The target is a DUF2057 domain-containing protein from Gammaproteobacteria.

Target sequence: MKKLLLSAVVLGMSLAVSAETYDVSASYSAGTEYSGELVFRVDEGKSASFSNEQVQSFAVVVSKKTDSQVLVNFDFAGGAYKSEAEVVLELDQPTEFNFNDQKFTFLVKKHSS

Starting nanobody, numbered sequentially along the chain: QVQLQESGGGLVQAGGSLRLSCAASGRTSDISAMGWYRQAPGKEREFVATILVLGSTDYADSVKGRFTISRDNAKNTVYLQMNSLKPEDTAVYYCAAAVLSPGSVSVGRPDFDYWGQGTQVTVSS

Structure prediction before any mutation:
Amino acid sequence: MKKLLLSAVVLGMSLAVSAETYDVSASYSAGTEYSGELVFRVDEGKSASFSNEQVQSFAVVVSKKTDSQVLVNFDFAGGAYKSEAEVVLELDQPTEFNFNDQKFTFLVKKHSS
Amino acid sequence: QVQLQESGGGLVQAGGSLRLSCAASGRTSDISAMGWYRQAPGKEREFVATILVLGSTDYADSVKGRFTISRDNAKNTVYLQMNSLKPEDTAVYYCAAAVLSPGSVSVGRPDFDYWGQGTQVTVSS
Repeated sequence: MKKLLLSAVVLGMSLAVSAETYDVSASYSAGTEYSGELVFRVDEGKSASFSNEQVQSFAVVVSKKTDSQVLVNFDFAGGAYKSEAEVVLELDQPTEFNFNDQKFTFLVKKHSS
Repeated sequence: QVQLQESGGGLVQAGGSLRLSCAASGRTSDISAMGWYRQAPGKEREFVATILVLGSTDYADSVKGRFTISRDNAKNTVYLQMNSLKPEDTAVYYCAAAVLSPGSVSVGRPDFDYWGQGTQVTVSS
């Protein structure tokens, strides 16, 4: 007697590496010369980076902390202004951070398709 | 998947004021920027103003100091307050929206994906 054991439920659909994608709005201000806003979509744990003629780098990584909170790691370099921080944010709420004549505001929303 | 509806156009005397509105509907959570363009008869469509999610704005030089873009996030609506209007401001005004996609970043004056049907503004002498 042959019997087919069906453990299909277990297989496999663990191909989703990260379940979360975030929509990020980030504004920055450094001194009087550097200011702007970036709006982008990023998968959890992936780096999103930006540069232009004024900003050497602005890089952001978002990680889930809880169902309502995220951990945001960011780096900024514009002229002589540099910042590197890791902050906890509530989703859906703009949050401002100030560092040595630099101001950053983040709004992070969970993206659902 | 985003629909835009302008309103508030009309006929106004030079030196007067007008307020345009643009209501967005559909997948408004994808919107990264909204803006206004205008097109006068026989001319190319030109940029007027843009506003990003956190409120950063940009304006065409020809309207700076006279026009103000603003938004009401609760209503998914942007406004264009137009003061000190001149006959040269006569045009069809179009609302535009940029939406997020994978690998894209919206800054300054992004590429706009959706457009309204336009509202006529006529400024008489």

All structures and effects here are computed predictions, with no binding measurements behind them.

Candidate 1 changes the binder's leucine 100 to methionine in CDR3, where leucine rests against the target's Asp23, Val39 and Phe40. Predicted binding is improved, and this becomes the template, the design on which further substitutions are made. Methionine keeps those contacts and adds Arg41, probably through its longer reach.

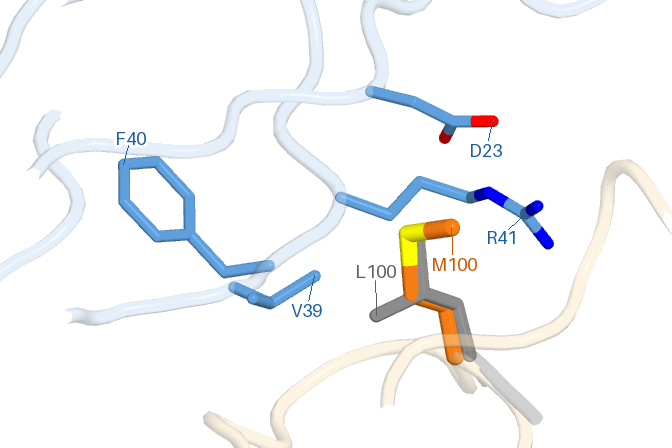
Leucine 100 (gray) to methionine (orange), with target residues Asp23, Val39, Phe40 and Arg41 in blue. Dashes in these pictures mark polar contacts in a single prediction; the text goes by what most predictions agree on, which may be fewer bonds.

Candidate 2 changes valine 105 to tryptophan and valine 107 to phenylalanine in CDR3. The valines cover the target's Leu38, Phe40 and Phe50. The pair brings a predicted gain and is carried forward. Trp105 meets target Phe40, Ala48 and Ser49, while Phe107 retains Leu38 and Phe50. Larger rings may cover this hydrophobic patch better, though their contributions cannot be separated.

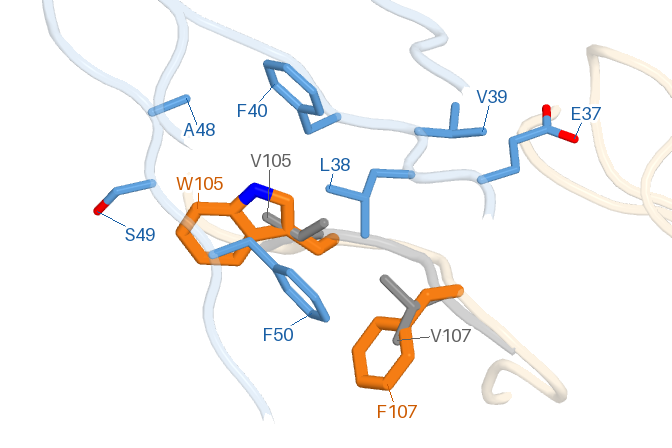
Valine 105 to tryptophan and valine 107 to phenylalanine, near target Leu38, Phe40 and Phe50.

Candidate 3 combines serine 29 to isoleucine, serine 56 to proline, methionine 100 to arginine and serine 106 to arginine, spanning all three CDRs. Ser29 grazes target Asp23, and the others hydrogen-bond to target Glu37, Arg41 and Val39, respectively. Predicted affinity is far lower, and the binder cannot be placed reliably. Charges beside hydrophobic Val39 or a proline-constrained loop could be responsible.

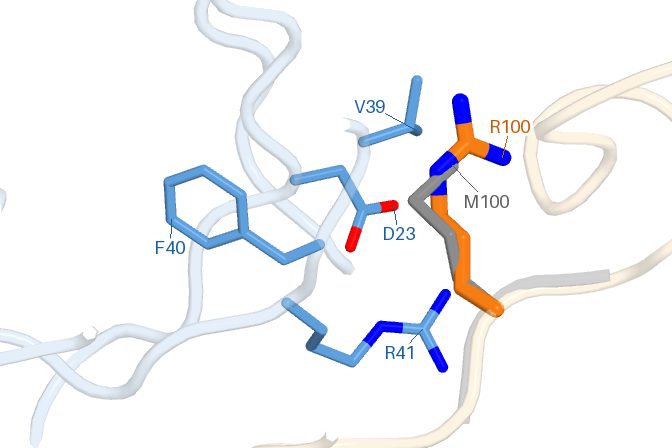
Methionine 100 to arginine, overlaid on the template's pose beside target Asp23, Val39, Phe40 and Arg41.

Candidate 4 changes valine 53 to glutamine in CDR2 and serine 101 to glycine in CDR3. The valine contacts target Ser25, Glu37 and Val39, while the serine skims Arg41. A large predicted loss follows. Gln53 loses Ser25, and binder Arg27 loses a hydrogen bond to target Ser112. Glutamine may fit poorly, or glycine may loosen CDR3.

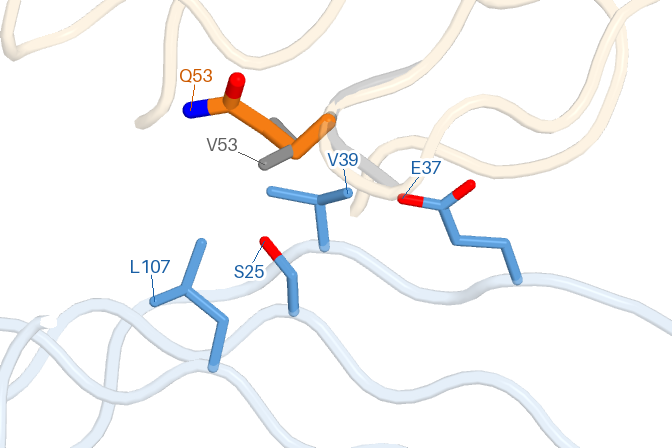
Valine 53 to glutamine, with target Ser25, Glu37, Val39 and Leu107.

Candidate 5 changes valine 53 to serine and glycine 55 to asparagine. Both original backbones hydrogen-bond to target Glu37. Predicted binding is sharply reduced, with no dependable pose. Lost hydrophobic contact and a distorted CDR2 turn are both plausible causes.

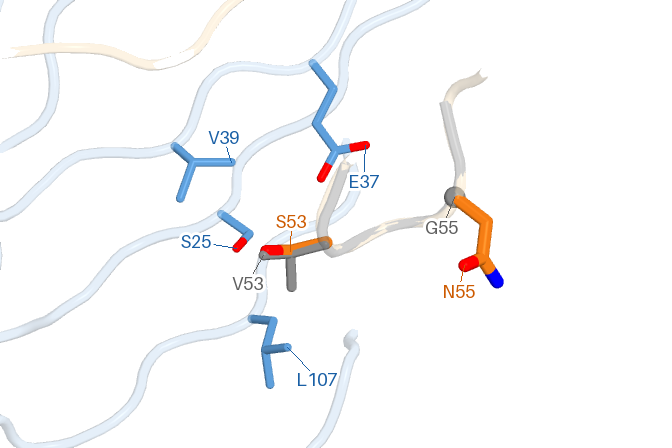
Valine 53 to serine and glycine 55 to asparagine, near target Ser25, Glu37 and Val39.

Candidate 6 changes serine 56 to threonine, at a CDR2 position that holds target Glu37 through both backbone and side chain. The substitution is expected to enhance affinity and joins the template. The contacts stay the same and so do not explain the gain, although threonine's branching might steady the loop.

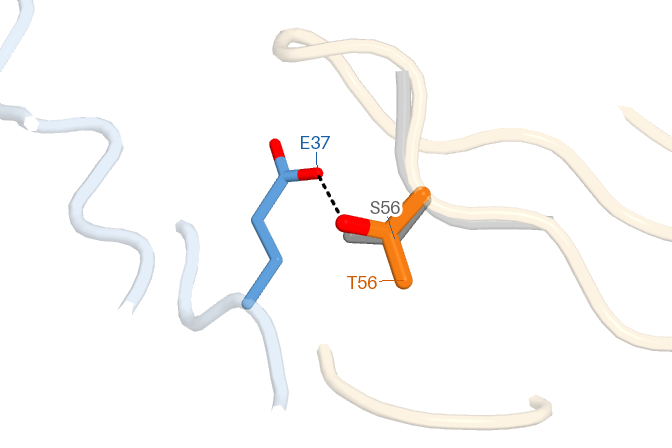
Serine 56 to threonine, beside target Glu37.

Candidate 7 changes serine 106 to phenylalanine, where the binder's backbone pairs with that of target Val39. It is far inferior by the score. The pairing survives and the ring adds contact with Val39, so the contacts offer no clear reason.

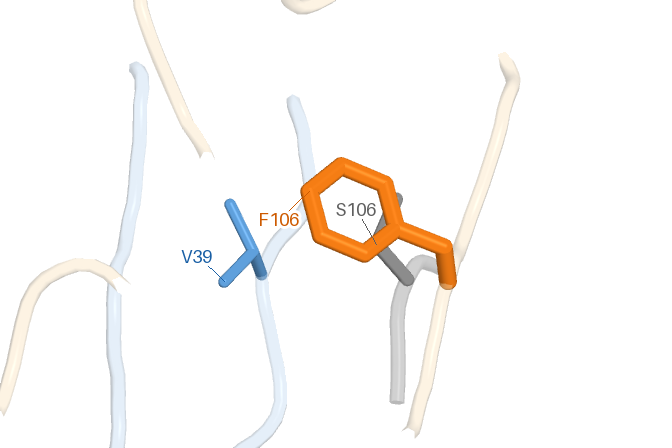
Serine 106 to phenylalanine, beside target Val39.

Candidate 8 combines serine 32 to alanine in CDR1 with methionine 100 to leucine, tryptophan 105 to valine and serine 106 to phenylalanine. The tryptophan spans the target patch around Phe40 and Phe50, and the others all contact Val39. Predicted affinity is much lower. Val105 reaches only target Phe40, and Leu100 lacks methionine's backbone hydrogen bond to Arg41. These losses may matter, but Phe106 was already costly alone.

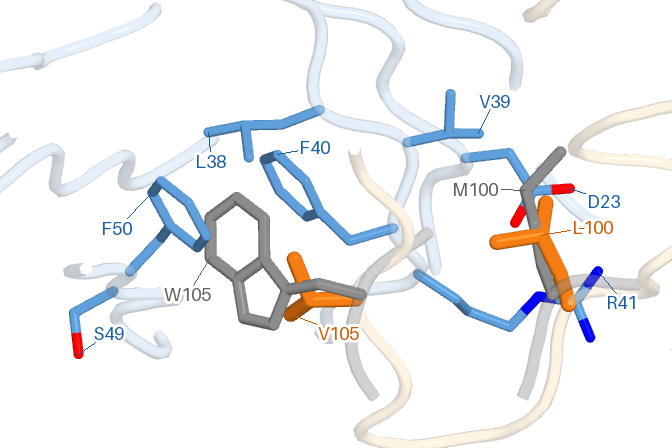
Tryptophan 105 to valine and methionine 100 to leucine, near target Val39, Phe40, Arg41 and Phe50.

Candidate 9 combines serine 32 to alanine, leucine 52 to aspartate, methionine 100 to leucine and serine 106 to phenylalanine. All four original residues contact target Val39, and Leu52 in CDR2 also lies against Glu37. Predicted binding is improved, making this the template.

The binder shifts, leaving Ala32 and Asp52 with only marginal contact. Leu100 sits against target Val39 and Arg41, and Phe106 against Val39. Binder Ser29 gains target His111 and Ser113. Binder Asp30 trades its salt bridge with target Arg41 for a backbone hydrogen bond and escapes the like charge of Asp23. The new placement may be what accommodates Phe106.

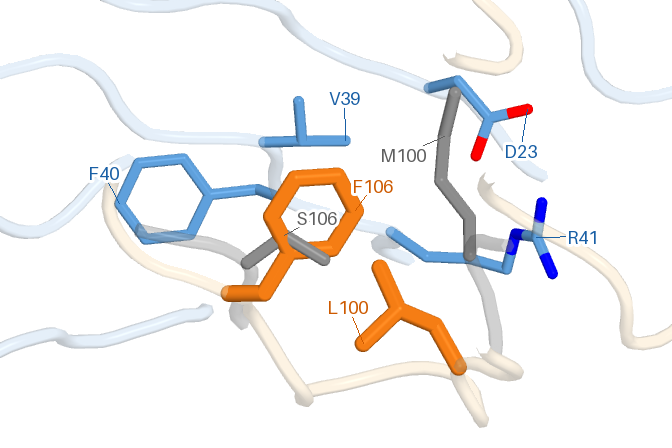
Methionine 100 to leucine and serine 106 to phenylalanine, with target Asp23, Val39, Phe40 and Arg41.

Candidate 10 changes glycine 103 to tyrosine and phenylalanine 107 to valine in CDR3. The glycine pairs with the backbone of target Arg41, and the phenylalanine nestles among Tyr28, Gly36, Leu38 and Phe50. The predicted loss is large, and no reliable complex emerges. Tyrosine may crowd the backbone pairing, or valine may underfill the hydrophobic site.

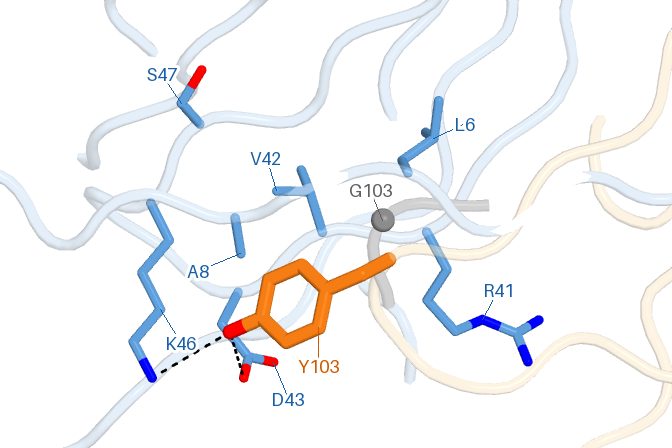
Glycine 103 to tyrosine, near target Arg41, Val42, Asp43 and Lys46.

Candidate 11 changes tryptophan 105 to valine. The tryptophan touches target Phe40 and Phe50 and hydrogen-bonds to the Ser49 backbone. Predicted binding is essentially unchanged, and the template keeps tryptophan. Valine contacts target Leu38, Val39, Phe40 and Phe50, so a smaller hydrophobic residue apparently suffices in this pose.

This candidate differs from candidate 8 only by Asp52, yet fares far better. That isolates leucine 52 to aspartate as decisive in this background, perhaps because it favors the shifted pose.

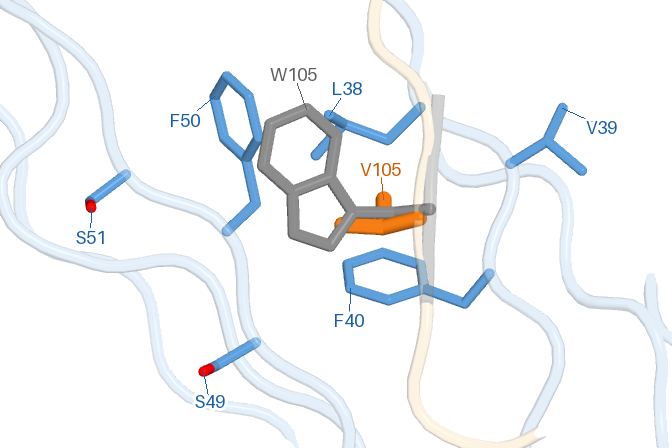
Tryptophan 105 to valine, with target Leu38, Val39, Phe40, Ser49 and Phe50.

Candidate 12 combines isoleucine 31 to leucine, leucine 54 to phenylalanine, leucine 100 to phenylalanine and serine 104 to glycine. Leu54 lies across target Asp23, Ser25, Val39, Leu107 and Lys109, while the others make backbone hydrogen bonds to Arg41. The set is expected to reduce affinity greatly. Both rings add contacts, but those bonds to Arg41 disappear, and binder Ser29 releases target His111 and Ser113. Extra bulk may displace the loops, even though binder Asp30 regains its salt bridge.

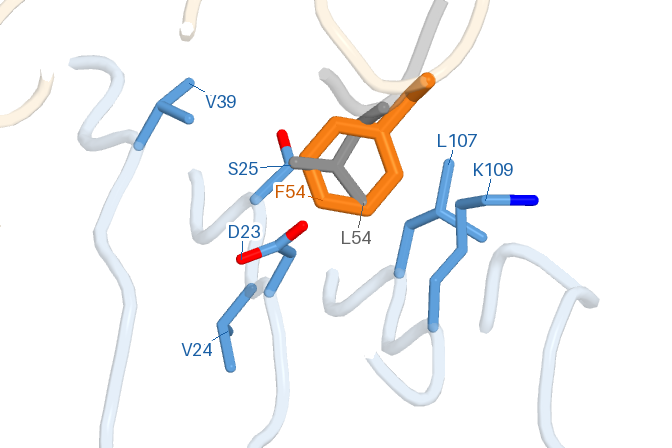
Leucine 54 to phenylalanine, among target Asp23, Val24, Ser25, Val39, Leu107 and Lys109.

Candidate 13 changes isoleucine 31 to glutamate in CDR1, where the backbone bonds to target Arg41. Predicted affinity is far lower. Glu31 keeps that bond and touches target His111, but forms no salt bridge. Binder Ser29 loses target His111 and Ser113, and binder Leu100 loses Val39, suggesting that isoleucine helps position both loops.

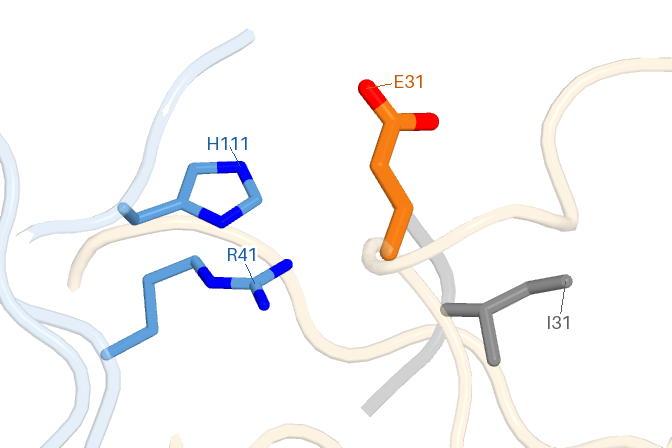
Isoleucine 31 to glutamate, beside target Arg41 and His111.

Candidate 14 changes alanine 32 to tyrosine and phenylalanine 106 to methionine. The alanine brushes target Arg41, and the ring leans on Val39. Predicted binding is strongly reduced. Tyr32 now touches target Val39, while the side chains at binder positions 100 and 106 lose it. Tyrosine may crowd them out, though methionine could also contribute.

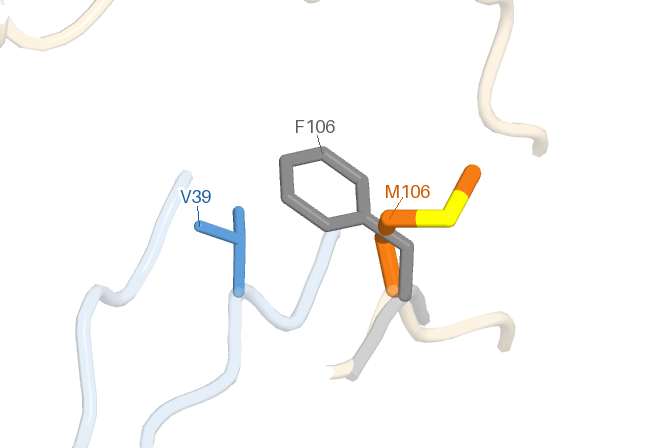
Phenylalanine 106 to methionine, beside target Val39.

Candidate 15 changes glycine 103 to aspartate and glycine 108 to aspartate. These CDR3 glycines pair with the backbones of target Arg41 and Glu37. The result is inferior by the score. Both pairings persist and new hydrogen bonds form, but Asp103 sits close to target Asp43, so repulsion may outweigh the additions.

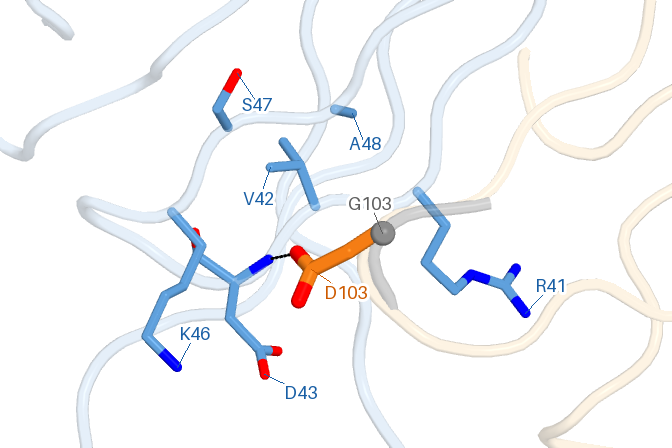
Glycine 103 to aspartate, near target Arg41, Asp43 and Lys46.

Candidate 16 combines valine 53 to asparagine, tryptophan 105 to phenylalanine, phenylalanine 106 to leucine and glycine 108 to asparagine. On the target, the valine touches Asp23, the tryptophan Phe40, Ser49 and Phe50, the phenylalanine Val39, and the glycine Glu37. There is a large predicted loss. Asn108 still bonds to target Glu37, but without backbone pairing. Asn53 makes only glancing contacts, Leu106 loses side-chain contact with target Val39, and binder Phe107 loses Tyr28 and Gly36. Phe105 stays on the hydrophobic patch, so loosening further along CDR3 seems a plausible cause.

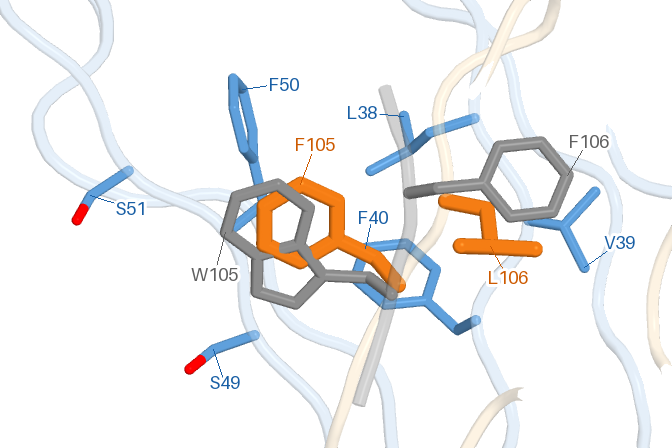
Tryptophan 105 to phenylalanine and phenylalanine 106 to leucine, near target Leu38, Val39, Phe40 and Phe50.

Candidate 9 ranks best overall, with a confidently modelled interface and much higher predicted affinity than the start. It carries Ala32, Asp52, Thr56, Trp105, Phe106 and Phe107, with leucine restored at position 100.

Its sequence: QVQLQESGGGLVQAGGSLRLSCAASGRTSDIAAMGWYRQAPGKEREFVATIDVLGTTDYADSVKGRFTISRDNAKNTVYLQMNSLKPEDTAVYYCAAAVLSPGSWFFGRPDFDYWGQGTQVTVSS

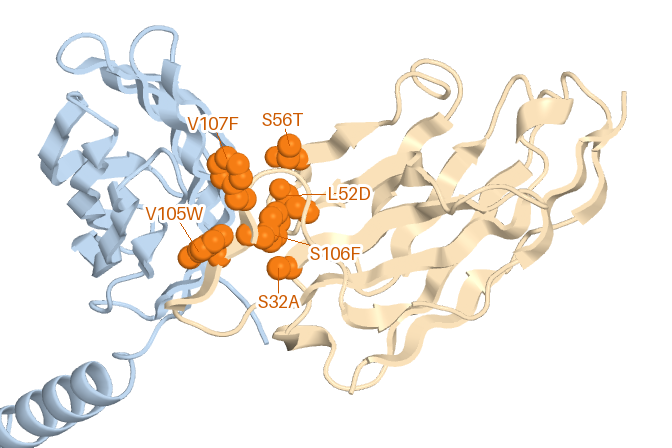
The final complex, with the target pale blue, the binder pale orange and side chains that differ from the start as orange spheres.

The predictions favor a CDR3 that pairs its backbone with the target strand at Glu37, Val39 and Arg41, using binder Gly108, Phe106, Ser104 and Gly103. Hydrophobic side chains flank this pairing: Phe107 against target Tyr28, Leu38 and Phe50, tryptophan or valine at 105 against Phe40, and leucines at 54 and 100 against Val39. Phe106 is favored only in designs that also carry Asp52. Elsewhere in the binder, the preferred residues are valine at 53, threonine at 56, isoleucine at 31 and serine at 29, which reaches target His111.

The predictions disfavor glutamate at binder position 31. On the weaker evidence of combined substitutions, they also disfavor polar residues at 53, replacements for Gly103 and Gly108 (including an acid near target Asp43), and aromatic bulk at 32, 54 and 100. Added contacts alone do not ensure a predicted gain, so each substitution must be judged alongside its neighbors and the pose they produce.